The target is the ribosomal N-acetyltransferase YdaF, from the Terrabacteria group.

Target sequence: MKQILTNFSKNFVEKRGIKWGIELKGTDGIIGTIGFQEWFHEHKRAELSYALFPNYWGKGYATEAVSKVISYGFKELDLTRIGAIVFIENKASNKLLTNLGFKKEGILRDYMYQNDVSFDTNLYSLLSVKP

Starting antibody Fv, with heavy (H:) and light (L:) chains each numbered sequentially: VH: EVQLVESGGGLVQPGGSLRLSCAASGFTSDSSQMHWVRQAPGKGLEWVAYIIPSTGKIDYADSVKGRFTISADTSKNTAYLQMNSLRAEDTAVYYCSRDEVDEENGIQRFYWGQGTLVTVSS VL: DIQMTQSPSSLSASVGDRVTITCRASQAIDDYLAWYQQKPGKAPKLLIYAADYLDSGVPSRFSGSGSGTDFTLTISSLQPEDFATYYCQSYLGYLTFGQGTKVEIK

Predicted starting complex, target first:
């Protein structure tokens, strides 16, 4: 068993979000960020967002961090739905979410604007397991 | 290197219960997806249920909802299928299947066990 | 739910023939498609995953193609040991299988 420990060293809570820094066990410094945005307490839902610095891609770190934050969101934040928005061309994120059981709910047309171009995105959701 | 071993199959009467186990070894991560798939004699493959222990996601085929329960013990790398209210049409070889994900590109590849036979007959 | 329609249901071919089996998904599954070979009394053996990735140890005469909804398994030169039933499988979410194609050697 290979242990990759993600240390959530800082969180910043604002009106509709919470964010953590990701660190590897035994090293100082953040390798990325992860959190919830668009957190509607009254509707028990939030949108997942995360990013790793490129040097840390392809090593399972994002999967570990996302899995931990999902568990926290359902268990500690009482969420019933976690959503995510991903560029269609972002193969890594689309596969990561699919592999973790997110359901693709559809495509949001011209949802994101970047570099003078509008992009479609995939809309994903993961629902909590009811007893 | 990687291995999945199903156990717990056998002969059981209609209305009875049986618990299947799937022990995994040789995998480099805990688990991402664990599935049960069955094959009735002379028939094709039918998906039954899955669990993703890291997120708690569970789902079932309509034919078994309310009767079967999937669970996992990640400390033992084992998935379970509790089968209640068994019917003759549940007679099948039951396979366990688990994925491995290439961390660099996210591509899944599923591994399979040898299967365990469940016979539901008077 | 995703349904996989596989054709033909059976075929007979001679050693050396090129064999093509097709699989259609009821909705787009990107490249979440696998092909399996199953011989009587054995567990399914993975041949192809991610639509066109050849699994380790599988002979190069096997190949996969397609994306989205239409997929093809090709055996470029059929061998006696290729007598088996072949299944396509979507693994987008839960696992969904085609009904199988039985390949018989003349």
């Amino acid at each position: 068993m290979k242990q990759i420990l993600t240390n959530f060293s800082k969180n910043f809570v604002e009106k509709r979000g919470i964010k953590w820094g990701i660190e590897l066990k035994g090293t100082d410094g953040i390798i990325g960020t992860i959190g919830f945005q668009e957190w509607f307490h009254e509707h028990k839902r939030a949108e997942l967002s995360y990013a790793l610095f490129p040097n840390y891609w392809g090593k399972g770190y994002a999967t570990e961090a996302v899995s931990k934050v999902i568990s926290y969101g359902f268990k500690e934040l009482d969420l019933t739905r976690i959503g995510a928005i991903v560029f269609i061309e972002n193969k890594a994120s689309n596969k990561l979410l699919t592999n973790l059981g997110f359901k693709k709910e559809g495509i949001l047309r011209d949802y994101m604007y970047q570099n003078d171009v509008s992009f479609d995105t995939n809309l994903y959701s993961l629902l909590s397991v009811k007893p | 290197e990687v291995q999945l071993v199903e156990s717990g199959g056998g002969l059981v009467q209609p209305g009875g219960s049986l618990r299947l186990s799937c022990a995994a070894s040789g995998f480099t991560s805990d688990s991402s997806q664990m599935h049960w798939v069955r094959q009735a004699p002379g028939k094709g493959l039918e998906w039954v249920a899955y669990i993703i222990p890291s997120t708690g996601k569970i789902d079932y085929a309509d034919s078994v909802k309310g009767r079967f329960t999937i669970s996992a013990d990640t400390s033992k790398n084992t998935a379970y299928l509790q089968m209640n209210s068994l019917r003759a049409e549940d007679t099948a070889v039951y396979y366990c299947s688990r994925d491995e994900v290439d961390e660099e590109n996210g591509i899944q590849r599923f591994y399979w066990g040898q299967g365990t036979l469940v016979t539901v007959s008077s | 739910d995703i349904q996989m329609t596989q054709s033909p249901s059976s075929l007979s071919a001679s050693v050396g023939d090129r064999v093509t089996i097709t699989c259609r998904a009821s909705q787009a599954i990107d490249d979440y498609l696998a092909w399996y070979q199953q011989k009587p009394g054995k567990a399914p053996k993975l041949l192809i995953y991610a639509a066109d990735y050849l699994d380790s140890g599988v002979p190069s005469r096997f190949s996969g193609s397609g994306s989205g909804t239409d997929f093809t398994l090709t055996i470029s030169s059929l061998q006696p040991e290729d007598f088996a039933t072949y299944y396509c499988q979507s693994y987008l979410g839960y696992l969904t299988f085609g009904q199988g194609t039985k390949v018989e050697i003349k």

All structures and outcomes here come from computer prediction, and none has been measured in an experiment.

## Step 1: H:I58L

What happens when isoleucine gives way to its isomer leucine through H:I58L, in CDR-H2?

Result: The substitution is predicted to diminish binding, so the starting design remains the running best. H:Ile58 only grazes Val129 in a target loop (target residues carry no prefix), and the leucine variant has no reliable modelled pose. So faint a contact hardly explains the loss. Isoleucine's branching near the backbone may help hold CDR-H2 in shape.

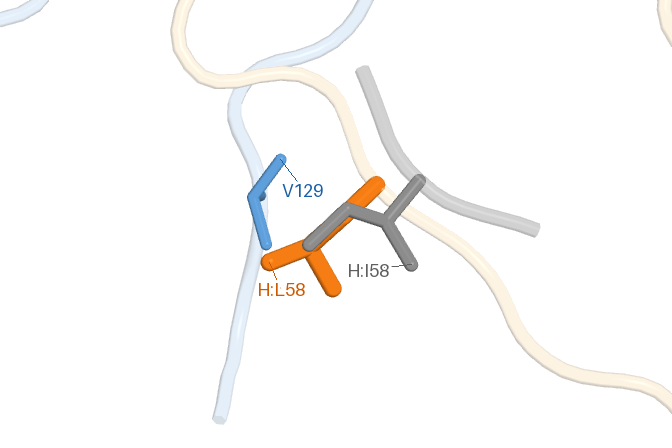
H:I58L is shown near target Val129, with the old side chain in gray, the new one in orange and the target in blue. Each close-up shows one of several predicted models, with close polar atoms joined by dashes; the description keeps to bonds found in a majority of the models.

## Step 2: H:T55I

How does the design respond to H:T55I, which makes a CDR-H2 position fully nonpolar?

Result: This change is predicted to boost binding and joins the running best. H:Thr55 rests against Ile70, Leu100 and Leu126, whereas H:Ile55 rests against Ser67 and Ile70, both helical. Nearby, H:Lys57 gains a hydrogen bond to the backbone of Leu127. Isoleucine keeps threonine's branching but has hydrocarbon in place of the hydroxyl, which probably suits this largely hydrophobic patch.

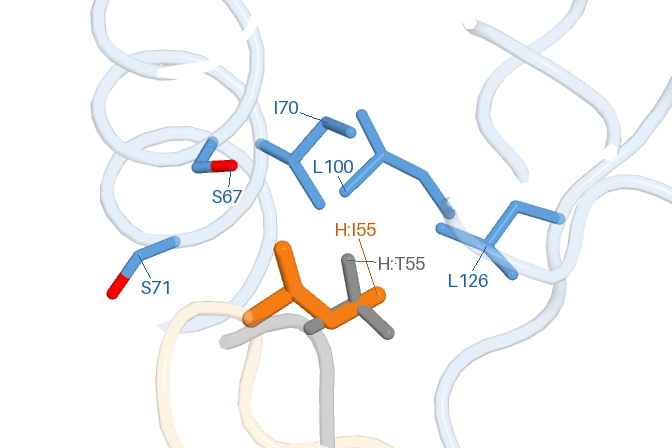
H:T55I is shown with target Ser67, Ile70, Ser71, Leu100 and Leu126.

## Step 3: H:E100R

What does a charge reversal in CDR-H3, H:E100R, do?

Result: It is predicted to diminish binding sharply and is discarded. H:Glu100 has no stable contact with the target, yet with arginine the complex cannot be modelled with confidence. No lost contact accounts for this, though a longer, positive side chain might disturb the loop's conformation.

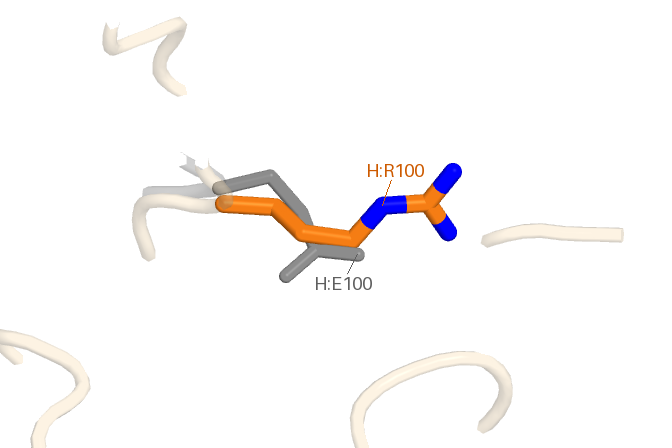
H:E100R is overlaid on the earlier design's pose, with no target residue near enough to draw.

## Step 4: H:I107R

What follows from H:I107R, which exchanges a hydrophobic CDR-H3 residue for a charged one?

Result: Arginine here is predicted to diminish binding greatly, and the running best stands. H:Ile107 just brushes Lys95 on a target helix, while the variant finds no dependable pose. Repulsion is a plausible cause, since the substitution puts a positive charge beside that lysine.

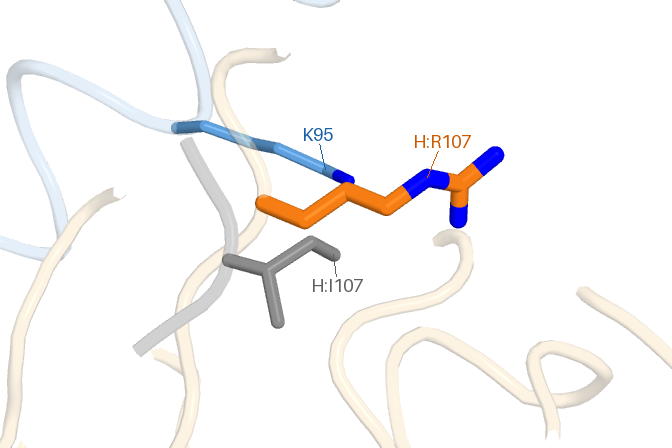
H:I107R is shown beside target Lys95.

## Step 5: L:L95F

How does an aromatic ring in CDR-L3, introduced by L:L95F, affect the design?

Result: The ring is predicted to boost binding, so it is carried forward. Neither L:Leu95 nor L:Phe95 touches the target consistently. Elsewhere, H:Lys57 loses its hydrogen bond to Leu127, and H:Asp30 comes close to the like-charged Glu64. Neither shift explains a gain. Phenylalanine may instead improve packing between the antibody's own chains.

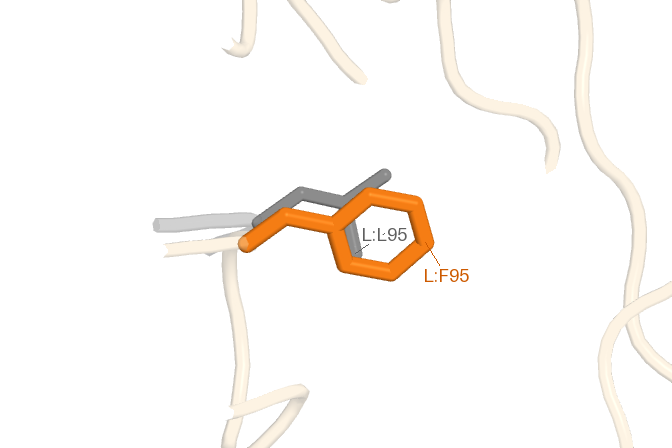
L:L95F is shown, with no target residue close enough to appear.

## Step 6: H:S29W and H:G106Q

What happens when H:S29W in CDR-H1 and H:G106Q in CDR-H3 enlarge two small residues together?

Result: The pair is predicted to diminish binding heavily, and neither is kept. H:Ser29 has no lasting target contact, but the backbone of H:Gly106 hydrogen-bonds to the helical Asn99. The variant yields no trustworthy pose. Glycine may allow a close approach or a backbone turn that glutamine cannot, although the bulky tryptophan could also be responsible.

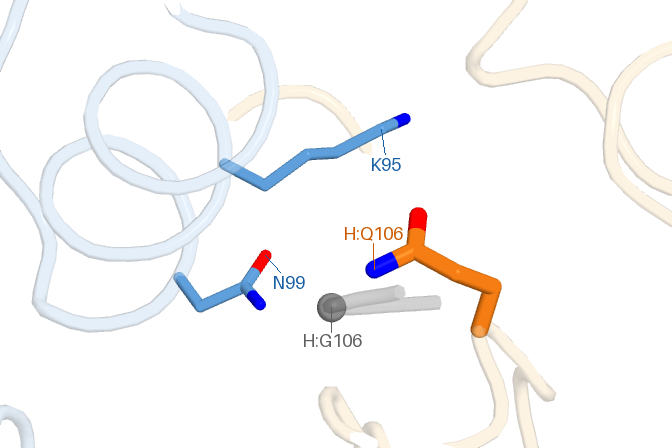
H:G106Q is overlaid on the earlier design's pose, with target Lys95 and Asn99.

## Step 7: L:Y32T

What is the effect of L:Y32T, which keeps a hydroxyl in CDR-L1 but removes the ring?

Result: Threonine is predicted to diminish binding substantially, so tyrosine stays. In the running best, L:Tyr32 lies against Lys95 and Thr98 and hydrogen-bonds to Asn99, all on one helix. L:Thr32 holds none of these contacts, probably because it is too short.

Other contacts appear: H:Val101 meets Asn99, L:Leu92 meets Thr98, and H:Lys57 regains its bond to the Leu127 backbone. They evidently do not make up for the tyrosine.

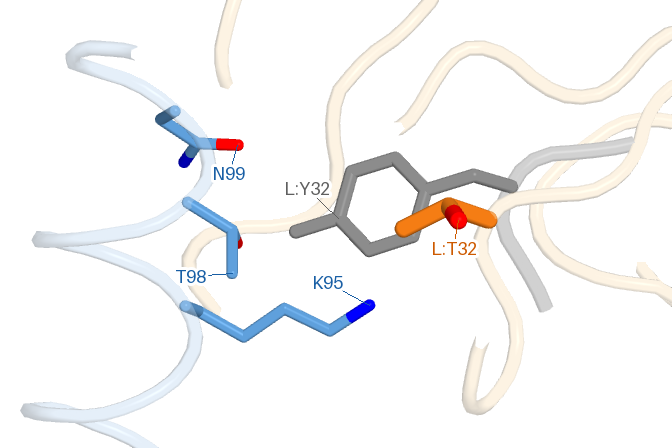
L:Y32T is shown with target Lys95, Thr98 and Asn99.

## Step 8: H:I52Y

How does the design fare with H:I52Y, an aliphatic-to-aromatic change in CDR-H2?

Result: The larger residue is predicted to diminish binding severely and is set aside. H:Ile52 makes a hydrophobic contact with Leu100 at the end of a target helix, and with tyrosine no convincing pose emerges. The site likely depends on a close fit between aliphatic side chains, which a broad ring with a polar tip would not reproduce.

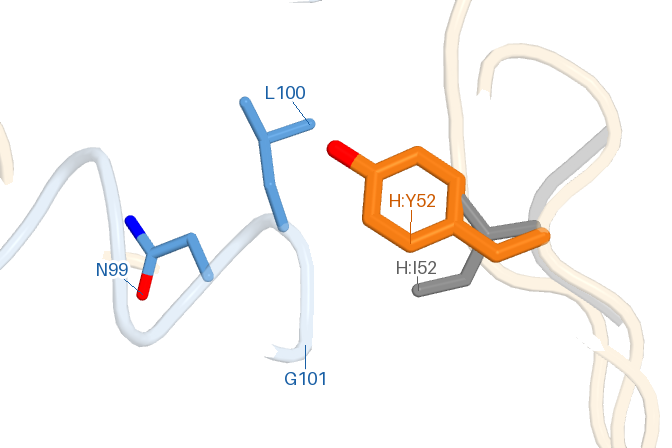
H:I52Y is overlaid on the earlier design's pose, with target Asn99, Leu100 and Gly101.

## Step 9: H:V101Y

What comes of placing tyrosine in CDR-H3 through H:V101Y?

Result: This substitution is predicted to diminish binding by a wide margin, leaving the running best unchanged. H:Val101 makes only glancing contact with Asn99, and the variant's placement on the target is uncertain. Valine's compact, branched shape may matter for arranging the loop next to that residue.

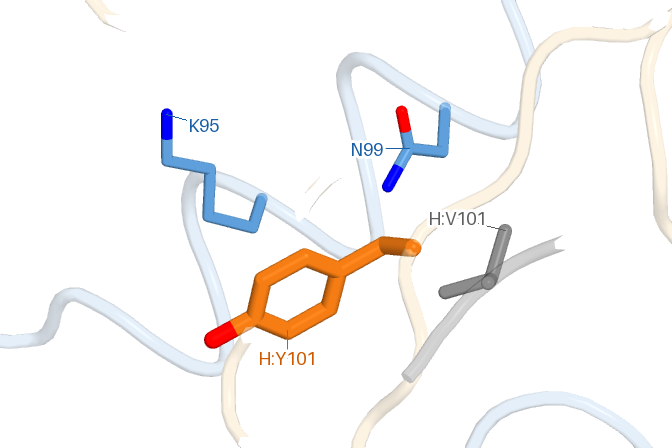
H:V101Y is shown with target Lys95 and Asn99.

## Step 10: H:I52S and H:E104A

What if two side chains shrink at once, through H:I52S in CDR-H2 and H:E104A in CDR-H3?

Result: Together they are predicted to diminish binding strongly, and both are dropped. Beforehand, H:Ile52 sits against Leu100 and H:Glu104 against Gly58 in a target loop; afterwards, there is no reliable pose. Serine offers leucine little nonpolar surface, which fits the idea from step 8 that this site needs isoleucine's shape. The alanine's share of the loss cannot be separated out, however.

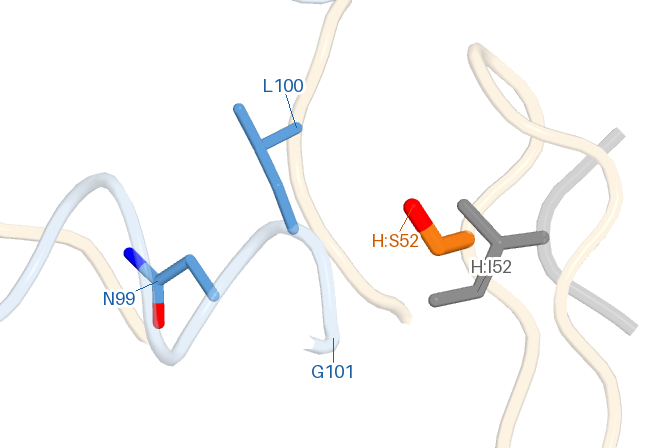
H:I52S is shown with target Asn99, Leu100 and Gly101.

## Step 11: H:K57E

How does a switch from positive to negative in CDR-H2, H:K57E, play out?

Result: The switch is predicted to diminish binding greatly, so lysine is retained. H:Lys57 leans on Leu126 in a target strand, while the glutamate variant cannot be placed confidently. Lysine's long hydrocarbon stem probably suits the leucine, and its amine can donate a hydrogen bond to the neighbouring backbone, as in some earlier models. Glutamate is shorter and lacks that donor.

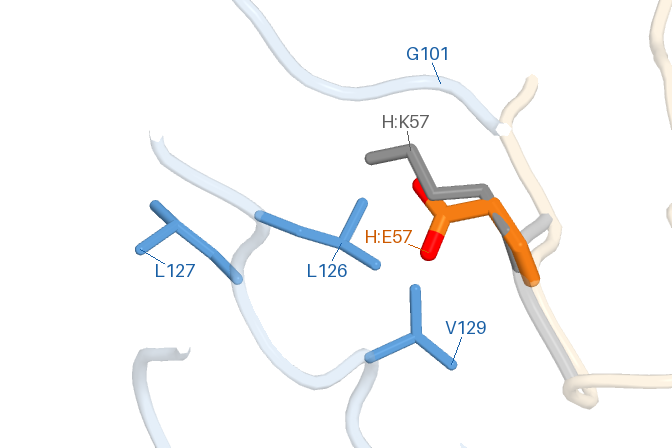
H:K57E is overlaid on the earlier design's pose, with target Gly101, Leu126, Leu127 and Val129.

## Step 12: H:V101N

What does a small polar residue do in CDR-H3, as in H:V101N?

Result: Asparagine is predicted to diminish binding sharply and is not adopted. The light touch of H:Val101 on Asn99 gives way to a complex with no dependable pose. Asparagine is close to valine in size, so bulk alone cannot explain both this step and step 9. The position seems to need valine's branching or its nonpolar character.

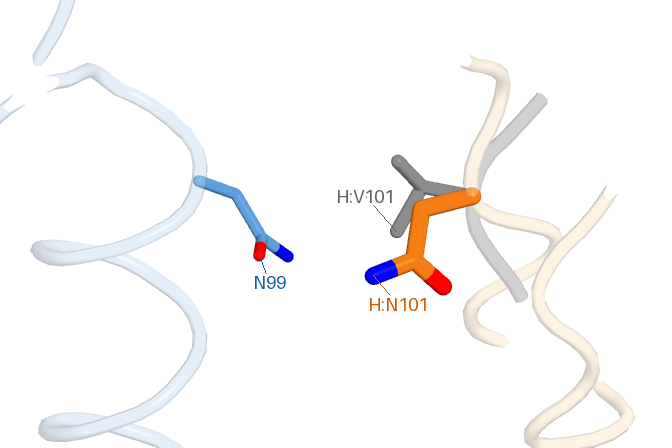
H:V101N is overlaid on the earlier design's pose, with target Asn99.

## Step 13: L:D31N and L:Y32F

What is the outcome of two conservative substitutions in CDR-L1, L:D31N and L:Y32F?

Result: The combination is predicted to diminish binding severely, and the running best holds. L:Asp31 forms a salt bridge with Lys95, while L:Tyr32 contacts Lys95 and Thr98 and hydrogen-bonds to Asn99. The variant has no credible pose. Asparagine removes the charge needed for the bridge, and phenylalanine removes the hydroxyl, so either or both could underlie the loss.

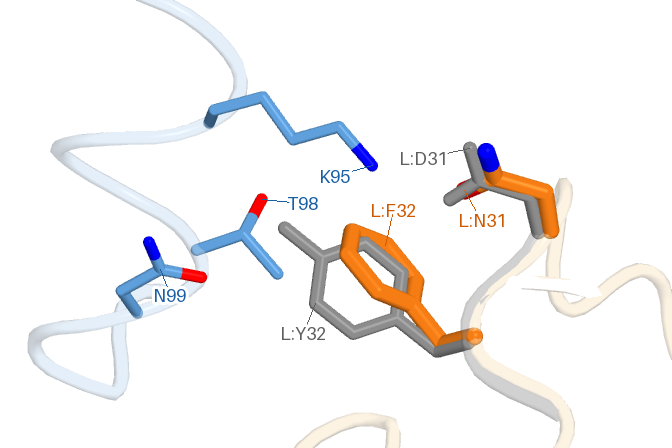
L:Y32F and L:D31N are overlaid on the earlier design's pose, with target Lys95, Thr98 and Asn99.

## Step 14: H:G56L

What happens when H:G56L adds a side chain to CDR-H2?

Result: Predicted binding is essentially unchanged, and the substitution is not carried forward. H:Gly56 skims Val129, whereas H:Leu56 reaches Lys75. There appears to be room for leucine, but touching a flexible, probably exposed lysine may bury too little surface to help.

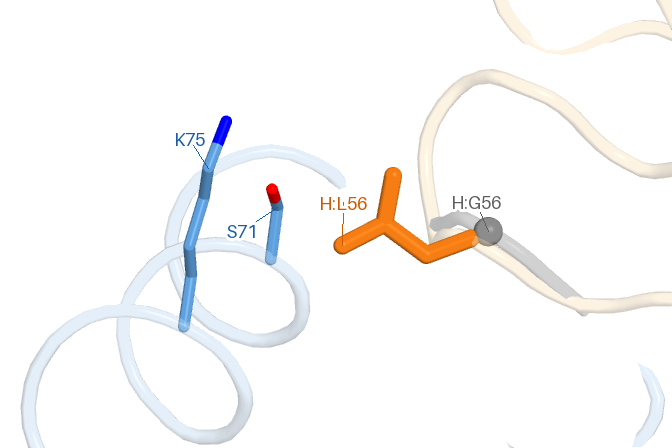
H:G56L is shown with target Ser71 and Lys75.

## Step 15: H:M34N and H:D99G

How does the design respond to H:M34N in CDR-H1 combined with H:D99G in CDR-H3?

Result: The pair is predicted to boost binding, and both enter the running best. Neither position has a steady target contact before or after, but other residues shift. H:Ile55 adds a contact with Leu100, H:Glu103 gains a hydrogen bond to Thr63, and H:Gln108 goes from resting against Asn99 to hydrogen-bonding with it. L:Tyr32 loses its own bond to Asn99.

The substitutions may let the heavy-chain loops settle differently, perhaps through glycine's flexibility, but neither can be credited alone.

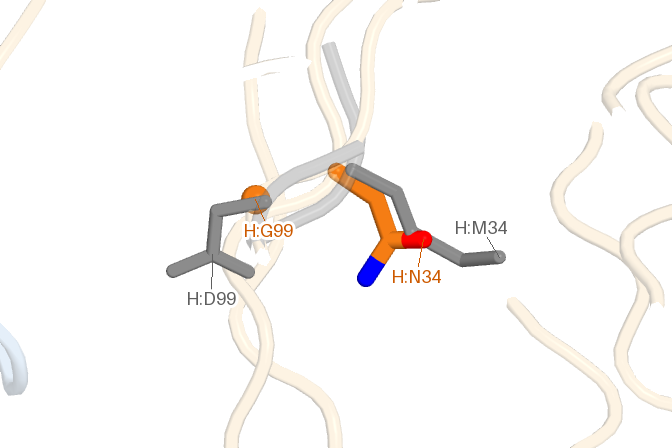
H:M34N and H:D99G are shown, with no target residue within drawing range.

## The overall best design

The best design carries H:M34N, H:T55I, H:D99G and L:L95F. It is predicted to bind far better than the starting design, and its interface is modelled with confidence.

Final sequence: VH: EVQLVESGGGLVQPGGSLRLSCAASGFTSDSSQNHWVRQAPGKGLEWVAYIIPSIGKIDYADSVKGRFTISADTSKNTAYLQMNSLRAEDTAVYYCSRGEVDEENGIQRFYWGQGTLVTVSS VL: DIQMTQSPSSLSASVGDRVTITCRASQAIDDYLAWYQQKPGKAPKLLIYAADYLDSGVPSRFSGSGSGTDFTLTISSLQPEDFATYYCQSYLGYFTFGQGTKVEIK

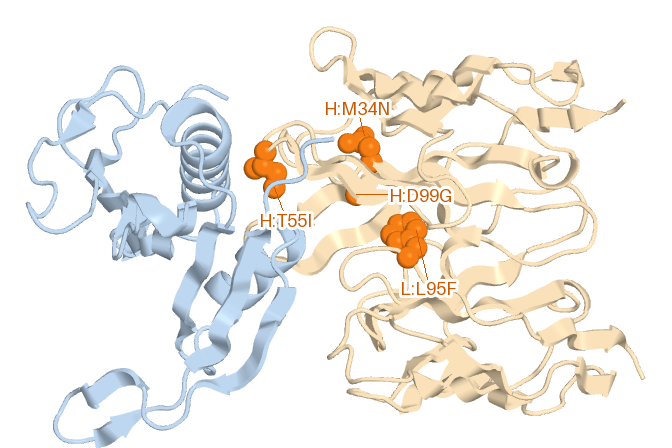
The whole final complex is shown with the target in pale blue, the binder in pale orange and the side chains that differ from the start as orange spheres.

## What this target wants from a binder

The predictions favor branched aliphatic residues against the target's hydrophobic patch: H:Ile52 on Leu100, and H:Ile55 on Ser67, Ile70 and Leu100. Beside them, the long side chain of H:Lys57 covers Leu126.

Around the helix bearing Lys95 and Asn99, they favor an acid at L:Asp31 for the salt bridge and a tyrosine ring at L:Tyr32 against Thr98. Asn99 is a hub for hydrogen bonds, with H:Gln33 engaging its backbone, and H:Gln108 and the backbone of H:Gly106 also bonding to it. Further polar partners are H:Ser31 for Ser67 and H:Glu103 for Thr63, with the glutamate also lying along Lys59 and Gly60.

Away from direct contact, the predictions favor L:Phe95 and the pairing of H:Asn34 with H:Gly99. They also favor keeping H:Ile58, H:Glu100, H:Val101 and H:Ile107, which touch the target little or not at all. They argue against positive charge beside Lys95, an acid replacing H:Lys57, tyrosine replacing H:Ile52, a short residue replacing L:Tyr32, and removing the charge and hydroxyl of L:Asp31 and L:Tyr32 together.